Interface chemistry of an antibody Fv designed against ribosomal protein bS6

The starting design is an antibody Fv that lies across a helix and a neighbouring strand of bS6, a protein of the small subunit of the bacterial ribosome. The VH loops supply most of the interface, and VL meets one end of the site. All structures and binding outcomes described here are computed, and none has been measured.

Target sequence: MANSKLYELVILFNPNAEEEKIDALMKRIHDLISKSSGELLKSDNWGKKRLAYTIDDLREAIYIYDEFRLPTSVVAEVDRILKISEIVIRHMIVKKPDVLQKAALSAEKEDNQSKEGETDSNEQVQ

Starting design: VH: QVQLQQSGTELVMPGASVKMSCKASGYDFKYDYMHWVKQRPGQGLEWIGSIFVPSGRTSHNEKFKGKATLTVDESSSTAYMQLSSLTSEDSAVYFCSRQSVYYNAFLYWGQGTSVTVSS VL: DIVLTQSPAILSVSPGERVSFSCRASQNINSNLHWYQQRTNESPRLIIKYASELVSGIPSRFSGSGSGTDFTLSINSVESEDIADYYCQQQNGGRMTFGGGTKLELK

In silico complex, binder last:
């Protein structure tokens, strides 16, 4: 039985990379997560962001953020795939501590429940 | 070819609910977000929210929390939006739009579902 | 939330003229600004992504520029098929917003 943990992954892509190559790499990662009894929770494209310093003469990158549960033994393969990819400038995989994993679970439950009295005041019934 | 086919026009009474559909074809539905956008007659586009198909998790514009409920049926490649407690302000065209991982923009759109809330 | 302000509300031009559409963001969004065309009774169509990248299949008379907070969409020679409403859009933290739109009219 695999021992799955909650991970965050940030990928910085070369902003000039072909869209099809970015899509193919992300599908490869997501398929690996699914086939390894993992669970992809979130995959956000944060768009182009300016880098704090130039990397390989690039001043910006396309940022993609993933959140997933995956057996720790499989995370090394995710890391290897990203390290060898020519379109990936940087990546970072962070295992969330047990405290943060509990907090993330609680936030997930809150998102699945309707909030009362939202700041937008959209609760009126007619 | 990617296609998003939305359900037909709805005429509904104030206070009722309506559920509309967006059927996807031509791509692998389970890897992407589906978004919903509102457009009142003669007015602009307003983002309602999204659902991440792999997990069923949703995100909403605060204005639409409690108003719009987003769901998916992966086996039929169909996304749904239910609008509750309808008022005249809910009379609009509602679009679905697919977001793939490599965009933070909307490349593919449904044809829209028109909702009219009678007074 | 990030507010996108489009100006002017209406542009009236003659065929062949150059036209420019303005979109301002309430805070820095780098190049994460996208432009849409919507003809009457049609769905929106993405024409420019990431401020300046022309989408495949969109005529080269369309161009975009800007970064940070000030963005411009341009049509260098307006054609009758360009009559539409134009919207800018951005995404920040999974939340998306649209500008109020600019209507292009052809005299």

Numbering is sequential along each chain. Binder residues carry the prefix VH or VL, and unprefixed residues belong to the target.

On the helix, VH Y31 meets H30 and D31, while CDR-H3 covers E19, I22, D23 and M26. Along the strand, VH F52 spans L40 to S43, VH Y33 hydrogen-bonds to D44, and the CDR-H3 backbone bonds to N45. VL K49 and VL E53 form salt bridges with E19 and K48, respectively. Each round mutates the incumbent, the best design so far, and is judged against it. The pose usually shifts as well, so explanations are inferences.

Round 1. The VH R57Y variant, altered in CDR-H2, is predicted to bind about as well as the incumbent. The arginine rests against L41 and lies near the similarly charged R69. Tyrosine removes that pairing and touches both L41 and K42, but VH D32 now approaches the acidic D23. One repulsion may simply replace another, and the starting design stays.

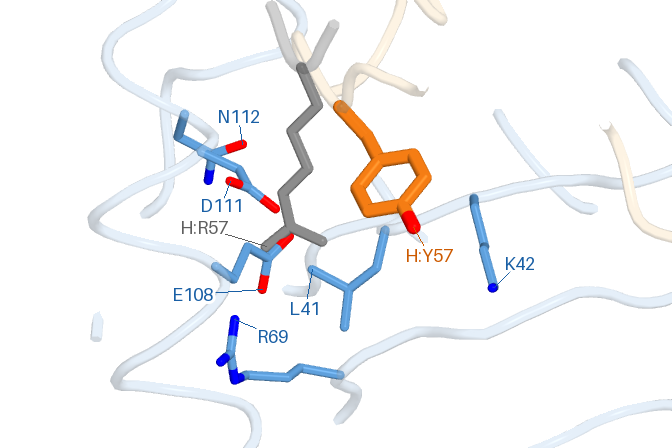
VH R57Y beside L41, K42 and R69, with the old side chain gray, the new one orange and target residues blue. Here and below, any dashes link polar atoms that lie close in one sampled model; only those that persist from model to model count as bonds in the text.

Round 2. When VH R57E, VH V101P, VH N104Q and VL N30D are introduced together, the modelled complex is essentially no different in strength. In CDR-H3, VH Q104 gains hydrogen bonds to the backbone of N45 and W46, but VH P101, lacking an amide hydrogen, loses the valine's backbone bond to N45 along with its contact with M26. VH E57 only grazes L41, and VL D30 in CDR-L1 remains peripheral. Gains and losses plausibly cancel, and the set is not adopted.

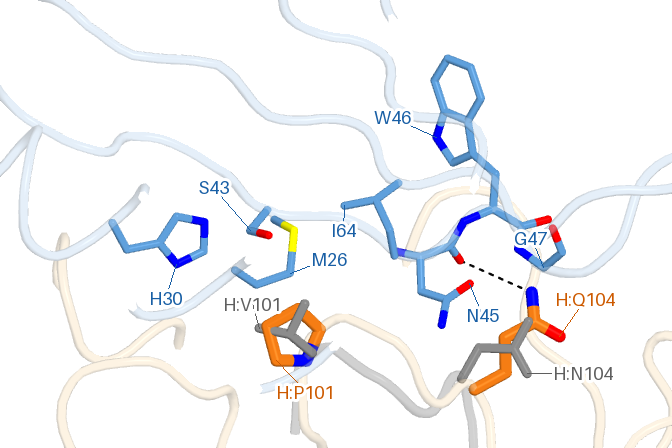
VH V101P and VH N104Q with M26, N45, W46 and G47.

Round 3. VH Y102S, in CDR-H3, is predicted to stabilize the complex. Serine keeps the contacts with I22 and D23 and the backbone bond to N45, while giving up the ring's contact with E19. VH V101 now reaches H30, although VH Y103 loses its hydrogen bond to E19. A smaller side chain may let the loop settle more comfortably against the helix. This variant becomes the incumbent.

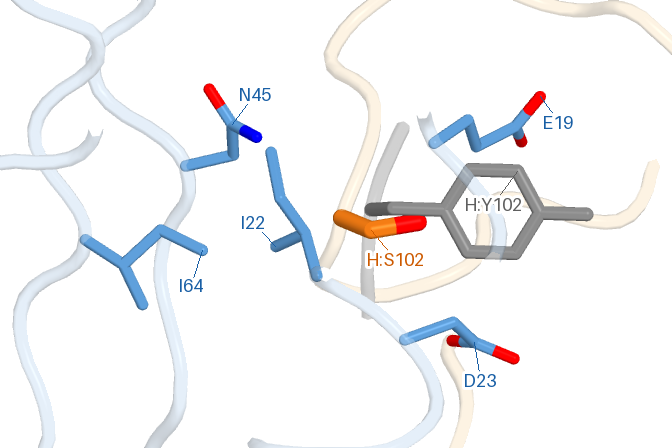
VH Y102S with E19, I22, D23 and N45.

Round 4. The VH N104Q variant looks, in the model, like a better binder than the incumbent. Here the asparagine lies only against G47, whereas glutamine, one methylene longer, also meets N45 and hydrogen-bonds to the backbone of N45 and W46. Nearby, VH S100 gains a bond to D23, and VH S102 one to the backbone of E19. The extra reach probably explains the benefit, which the companion mutations or the different background may have masked in round 2. The mutation is carried forward.

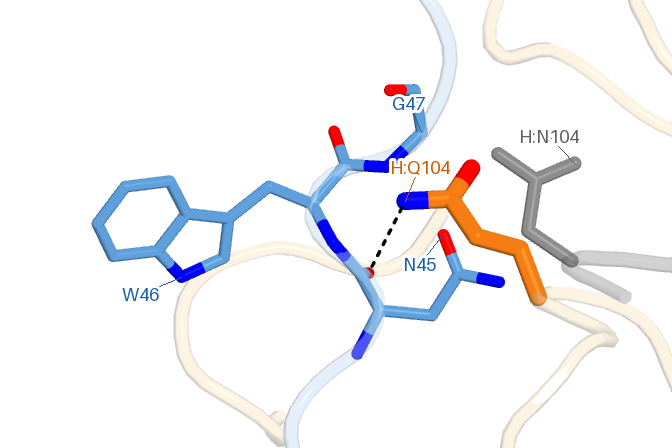
VH N104Q alongside N45, W46 and G47.

Round 5. When VH F52W is introduced into CDR-H2, the predicted complex is weaker. Phenylalanine lies along L40, L41, K42 and S43, but tryptophan retains only L40 and S43. Its neighbours also suffer, with VH Y33 no longer nestling against S43 and VH R57 leaving L41. The larger indole appears to fit this stretch of strand poorly, and phenylalanine is retained.

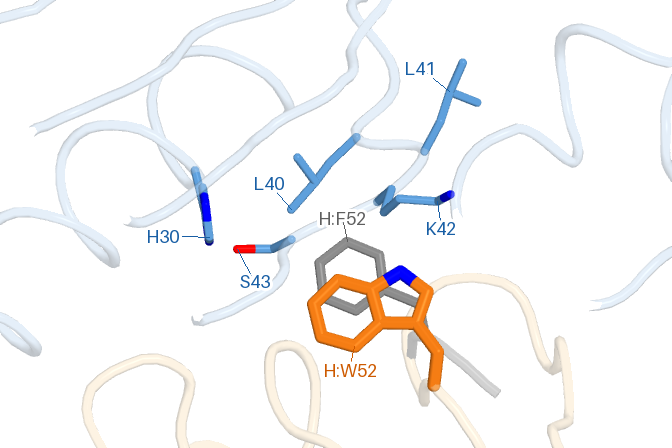
VH F52W against the strand from L40 to S43.

Round 6. VH V101R destabilizes the computed complex. Valine sits against M26 and S43, between helix and strand. Arginine keeps M26 and the backbone bond to N45 but exchanges S43 for K27 and H30, and VH Y31 loses its own contact with K27. A long cationic side chain probably suits this partly hydrophobic spot beside a lysine less well than a compact nonpolar one. The incumbent stands.

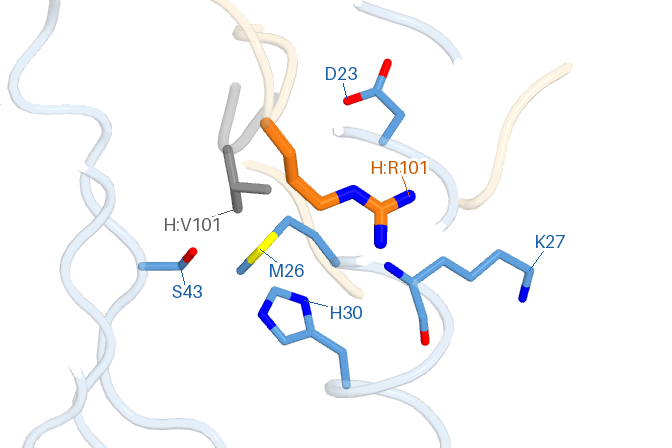
VH V101R among M26, K27, H30 and S43.

Round 7. The VH Y33R variant, altered in CDR-H1, is expected to bind neither better nor worse than the incumbent. Tyrosine touches S43 and bonds to its backbone, whereas arginine forms a salt bridge with D44. Meanwhile VH Q104 and VL Q91 lose their bonds to the backbone of N45. The new charge pair seems only to repay these losses, so tyrosine stays.

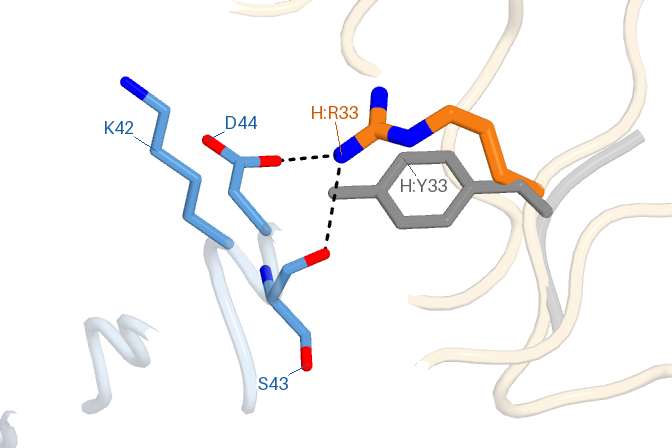
VH Y33R near K42, S43 and D44.

Round 8. When VH P54S, VH S59L, VH S100P and VL N30D are introduced, the modelled complex is tighter. In CDR-H2, VH S54 replaces the proline's nonpolar contact with L40 by a hydrogen bond to its backbone. VH P100, in CDR-H3, surrenders the serine's bond to D23, while VH L59 makes no lasting contact and VL D30 merely brushes K48. Elsewhere, VH Y31 trades K27 for S34 and a bond to the H30 backbone, and VH Y33 leaves S43. The new bond to the strand is an attractive explanation, but no mutation is isolated. All four enter the incumbent.

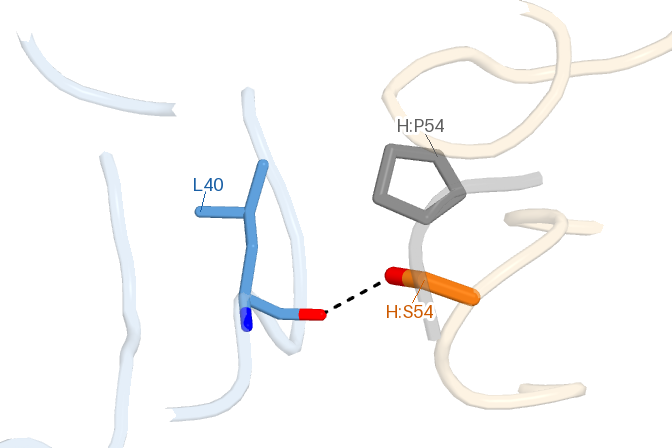
VH P54S next to L40.

Round 9. The predicted effect of VH Y103A, in CDR-H3, is to destabilize the complex. The tyrosine leans on E19, whereas alanine loses this contact and only skims N45. Although the overall pose holds, VH V101 loses its contact with D23 and VH Y31 its contact with S34. The ring probably both covers the helix and braces its own loop, and it is kept.

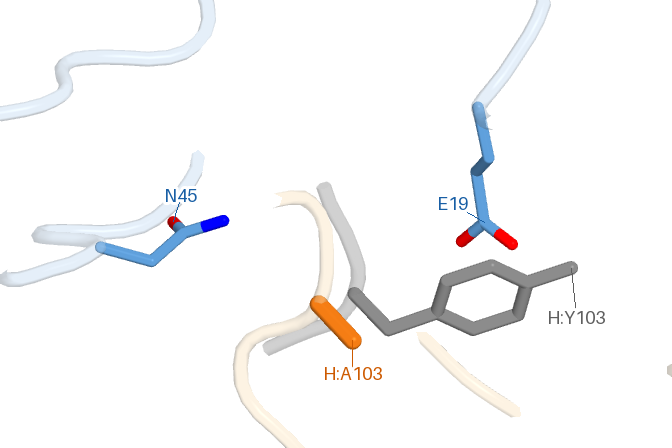
VH Y103A with E19 and N45.

Round 10. The VH S55L variant, altered in CDR-H2, is modelled as a worse binder than the incumbent. Both side chains touch L41, but only serine has a hydroxyl to bond with its backbone. The incumbent's salt bridge from VH R57 to E67 also disappears, as does the close fit of VH Y33 against D44. Added hydrophobic bulk apparently cannot replace a well-placed polar group here, and serine remains.

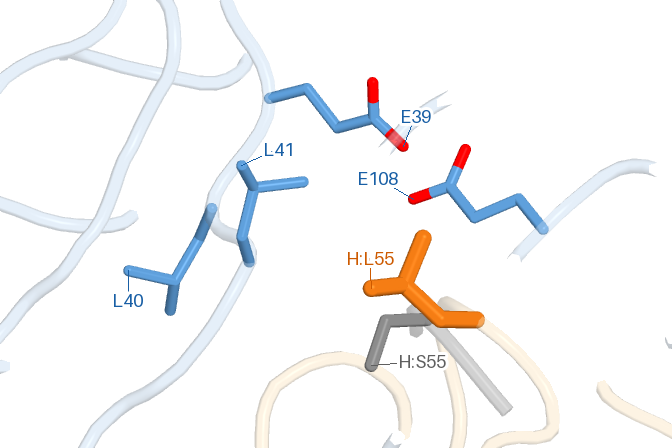
VH S55L beside E39, L40 and L41.

Round 11. When VL N92D is introduced into CDR-L3, predicted binding is about the same. Neither asparagine nor aspartate engages the target consistently, so the added charge presumably has little to attract or repel. The incumbent is unchanged.

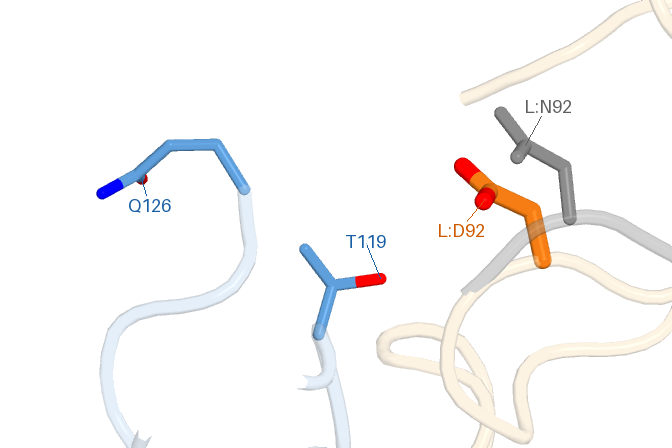
VL N92D with T119 and Q126.

Round 12. Together, VH L59S, VH Y103S, VL D30Y and VL G93R destabilize the computed complex. VH S103 keeps only a glancing contact with E19, and the same neighbouring contacts with D23 and S34 vanish as in round 9. VL Y30 scarcely reaches K48, K49 and R50, and VH S59 and VL R93 find no stable partner. Loss of the VH Y103 ring is the likeliest cause, though the other mutations may contribute. None is kept.

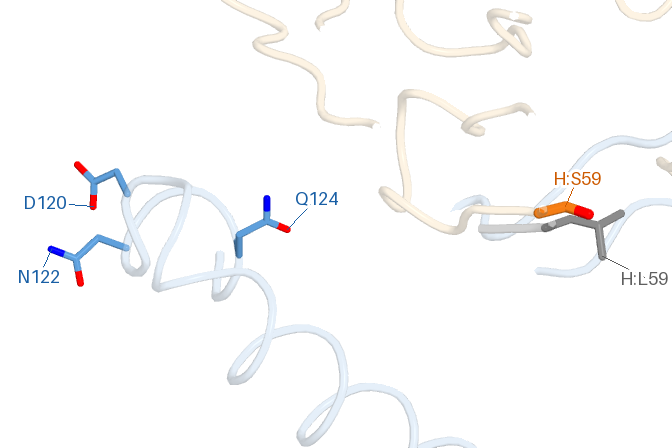
VH L59S with D120, N122 and Q124.

Round 13. The variant combining VH L59S, VH S102Y, VH Y103G and VH Q104N is predicted to bind less well than the incumbent. VH Y102 lacks the hydrogen bonds that the serine now makes to D23, VH G103 abandons E19, and VH N104 touches N45 without bonding to the strand's backbone. VH S59 remains out of contact. Each CDR-H3 change runs against an earlier single-mutation result, so the loss is probably shared, and the incumbent holds.

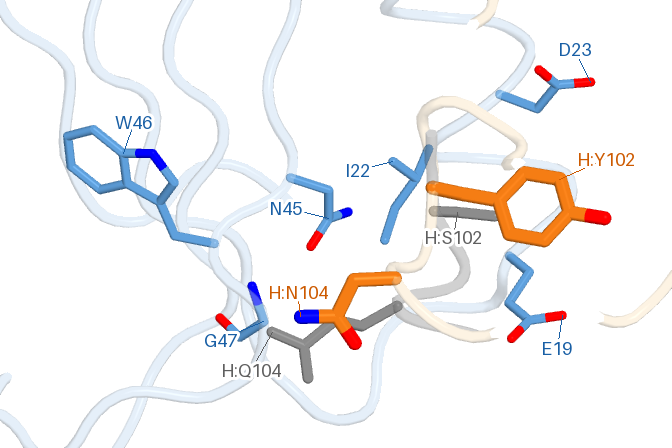
VH S102Y and VH Q104N with E19, D23, N45 and W46.

Round 14. When VH F52L, VH S102N, VL Y50V and VL R95S are introduced, the predicted complex is far weaker. In the incumbent, VH F52 covers the strand, VH S102 bonds to D23 and N45, and VL Y50 in CDR-L2 lies against K48, while VL R95 in CDR-L3 has no regular contact. The variant cannot be placed reliably on the target, so its contacts cannot explain the result. Removing two aromatic rings while enlarging the serine may be too disruptive. The set is discarded.

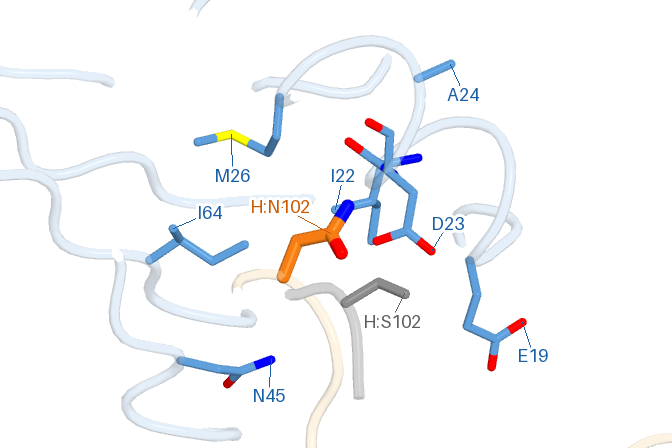
VH S102N laid onto the earlier design's pose, near E19, I22, D23 and N45.

Round 15. The combination of VH L59S, VH S102Y, VH Q104N and VL G93R is computed to destabilize the complex. VH Y102 covers E19, I22 and D23 but lacks the serine's bonds to D23 and N45, and VH N104 forfeits the bonds to the N45 and W46 backbone. The other two positions stay disengaged. Unlike in round 13, VH Y103 is present and even gains a bond to E19, which suggests that the two CDR-H3 reversions are costly in themselves. The incumbent is retained.

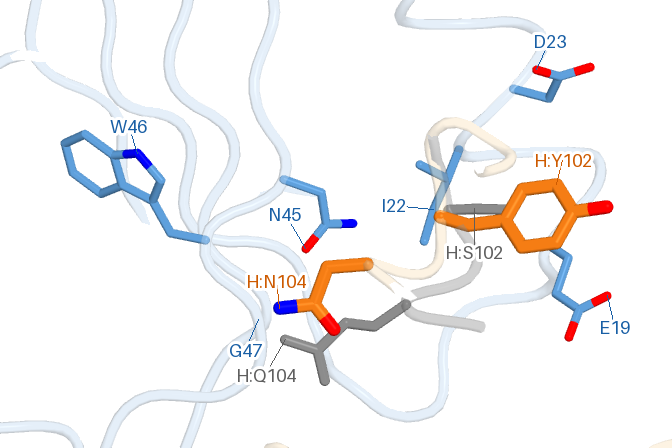
VH S102Y and VH Q104N with E19, I22, D23 and the strand from N45 to G47.

The best design overall is the one from round 8, carrying VH P54S, VH S59L, VH S100P, VH Y102S, VH N104Q and VL N30D. It is predicted to bind far better than the starting design, and its interface is modelled with confidence.

Final design: VH: QVQLQQSGTELVMPGASVKMSCKASGYDFKYDYMHWVKQRPGQGLEWIGSIFVSSGRTLHNEKFKGKATLTVDESSSTAYMQLSSLTSEDSAVYFCSRQPVSYQAFLYWGQGTSVTVSS VL: DIVLTQSPAILSVSPGERVSFSCRASQNIDSNLHWYQQRTNESPRLIIKYASELVSGIPSRFSGSGSGTDFTLSINSVESEDIADYYCQQQNGGRMTFGGGTKLELK

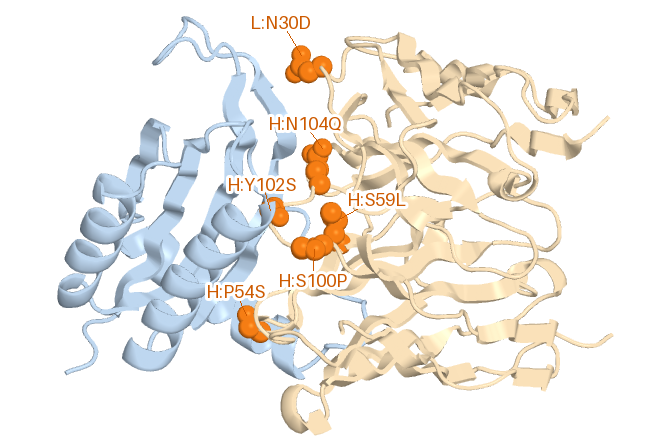
The whole final complex, with the target pale blue, the binder pale orange and side chains that differ from the start as orange spheres.

The predictions favor a binder that hydrogen-bonds to the backbone of the target's strand while fitting closely against the adjacent helix. Along the strand, this means phenylalanine at VH 52, serine at VH 55 and possibly VH 54, and glutamine at VH 104 to reach N45 and W46. Against the helix, they favor a compact valine at VH 101, a small polar serine at VH 102 and a tyrosine ring at VH 103. VH Y31 and the VL contacts with E19 and K48 complete the modelled interface, although none is tested alone.

The changes to avoid, by the same predictions, are added bulk at VH 52, VH 55 or VH 102, arginine at VH 101, loss of the ring at VH 103 and a shorter amide at VH 104. The charge changes tried singly at VH 33, VH 57 and VL 92 bring no predicted gain, which suggests that side-chain size and backbone hydrogen bonding are the better guides at this site.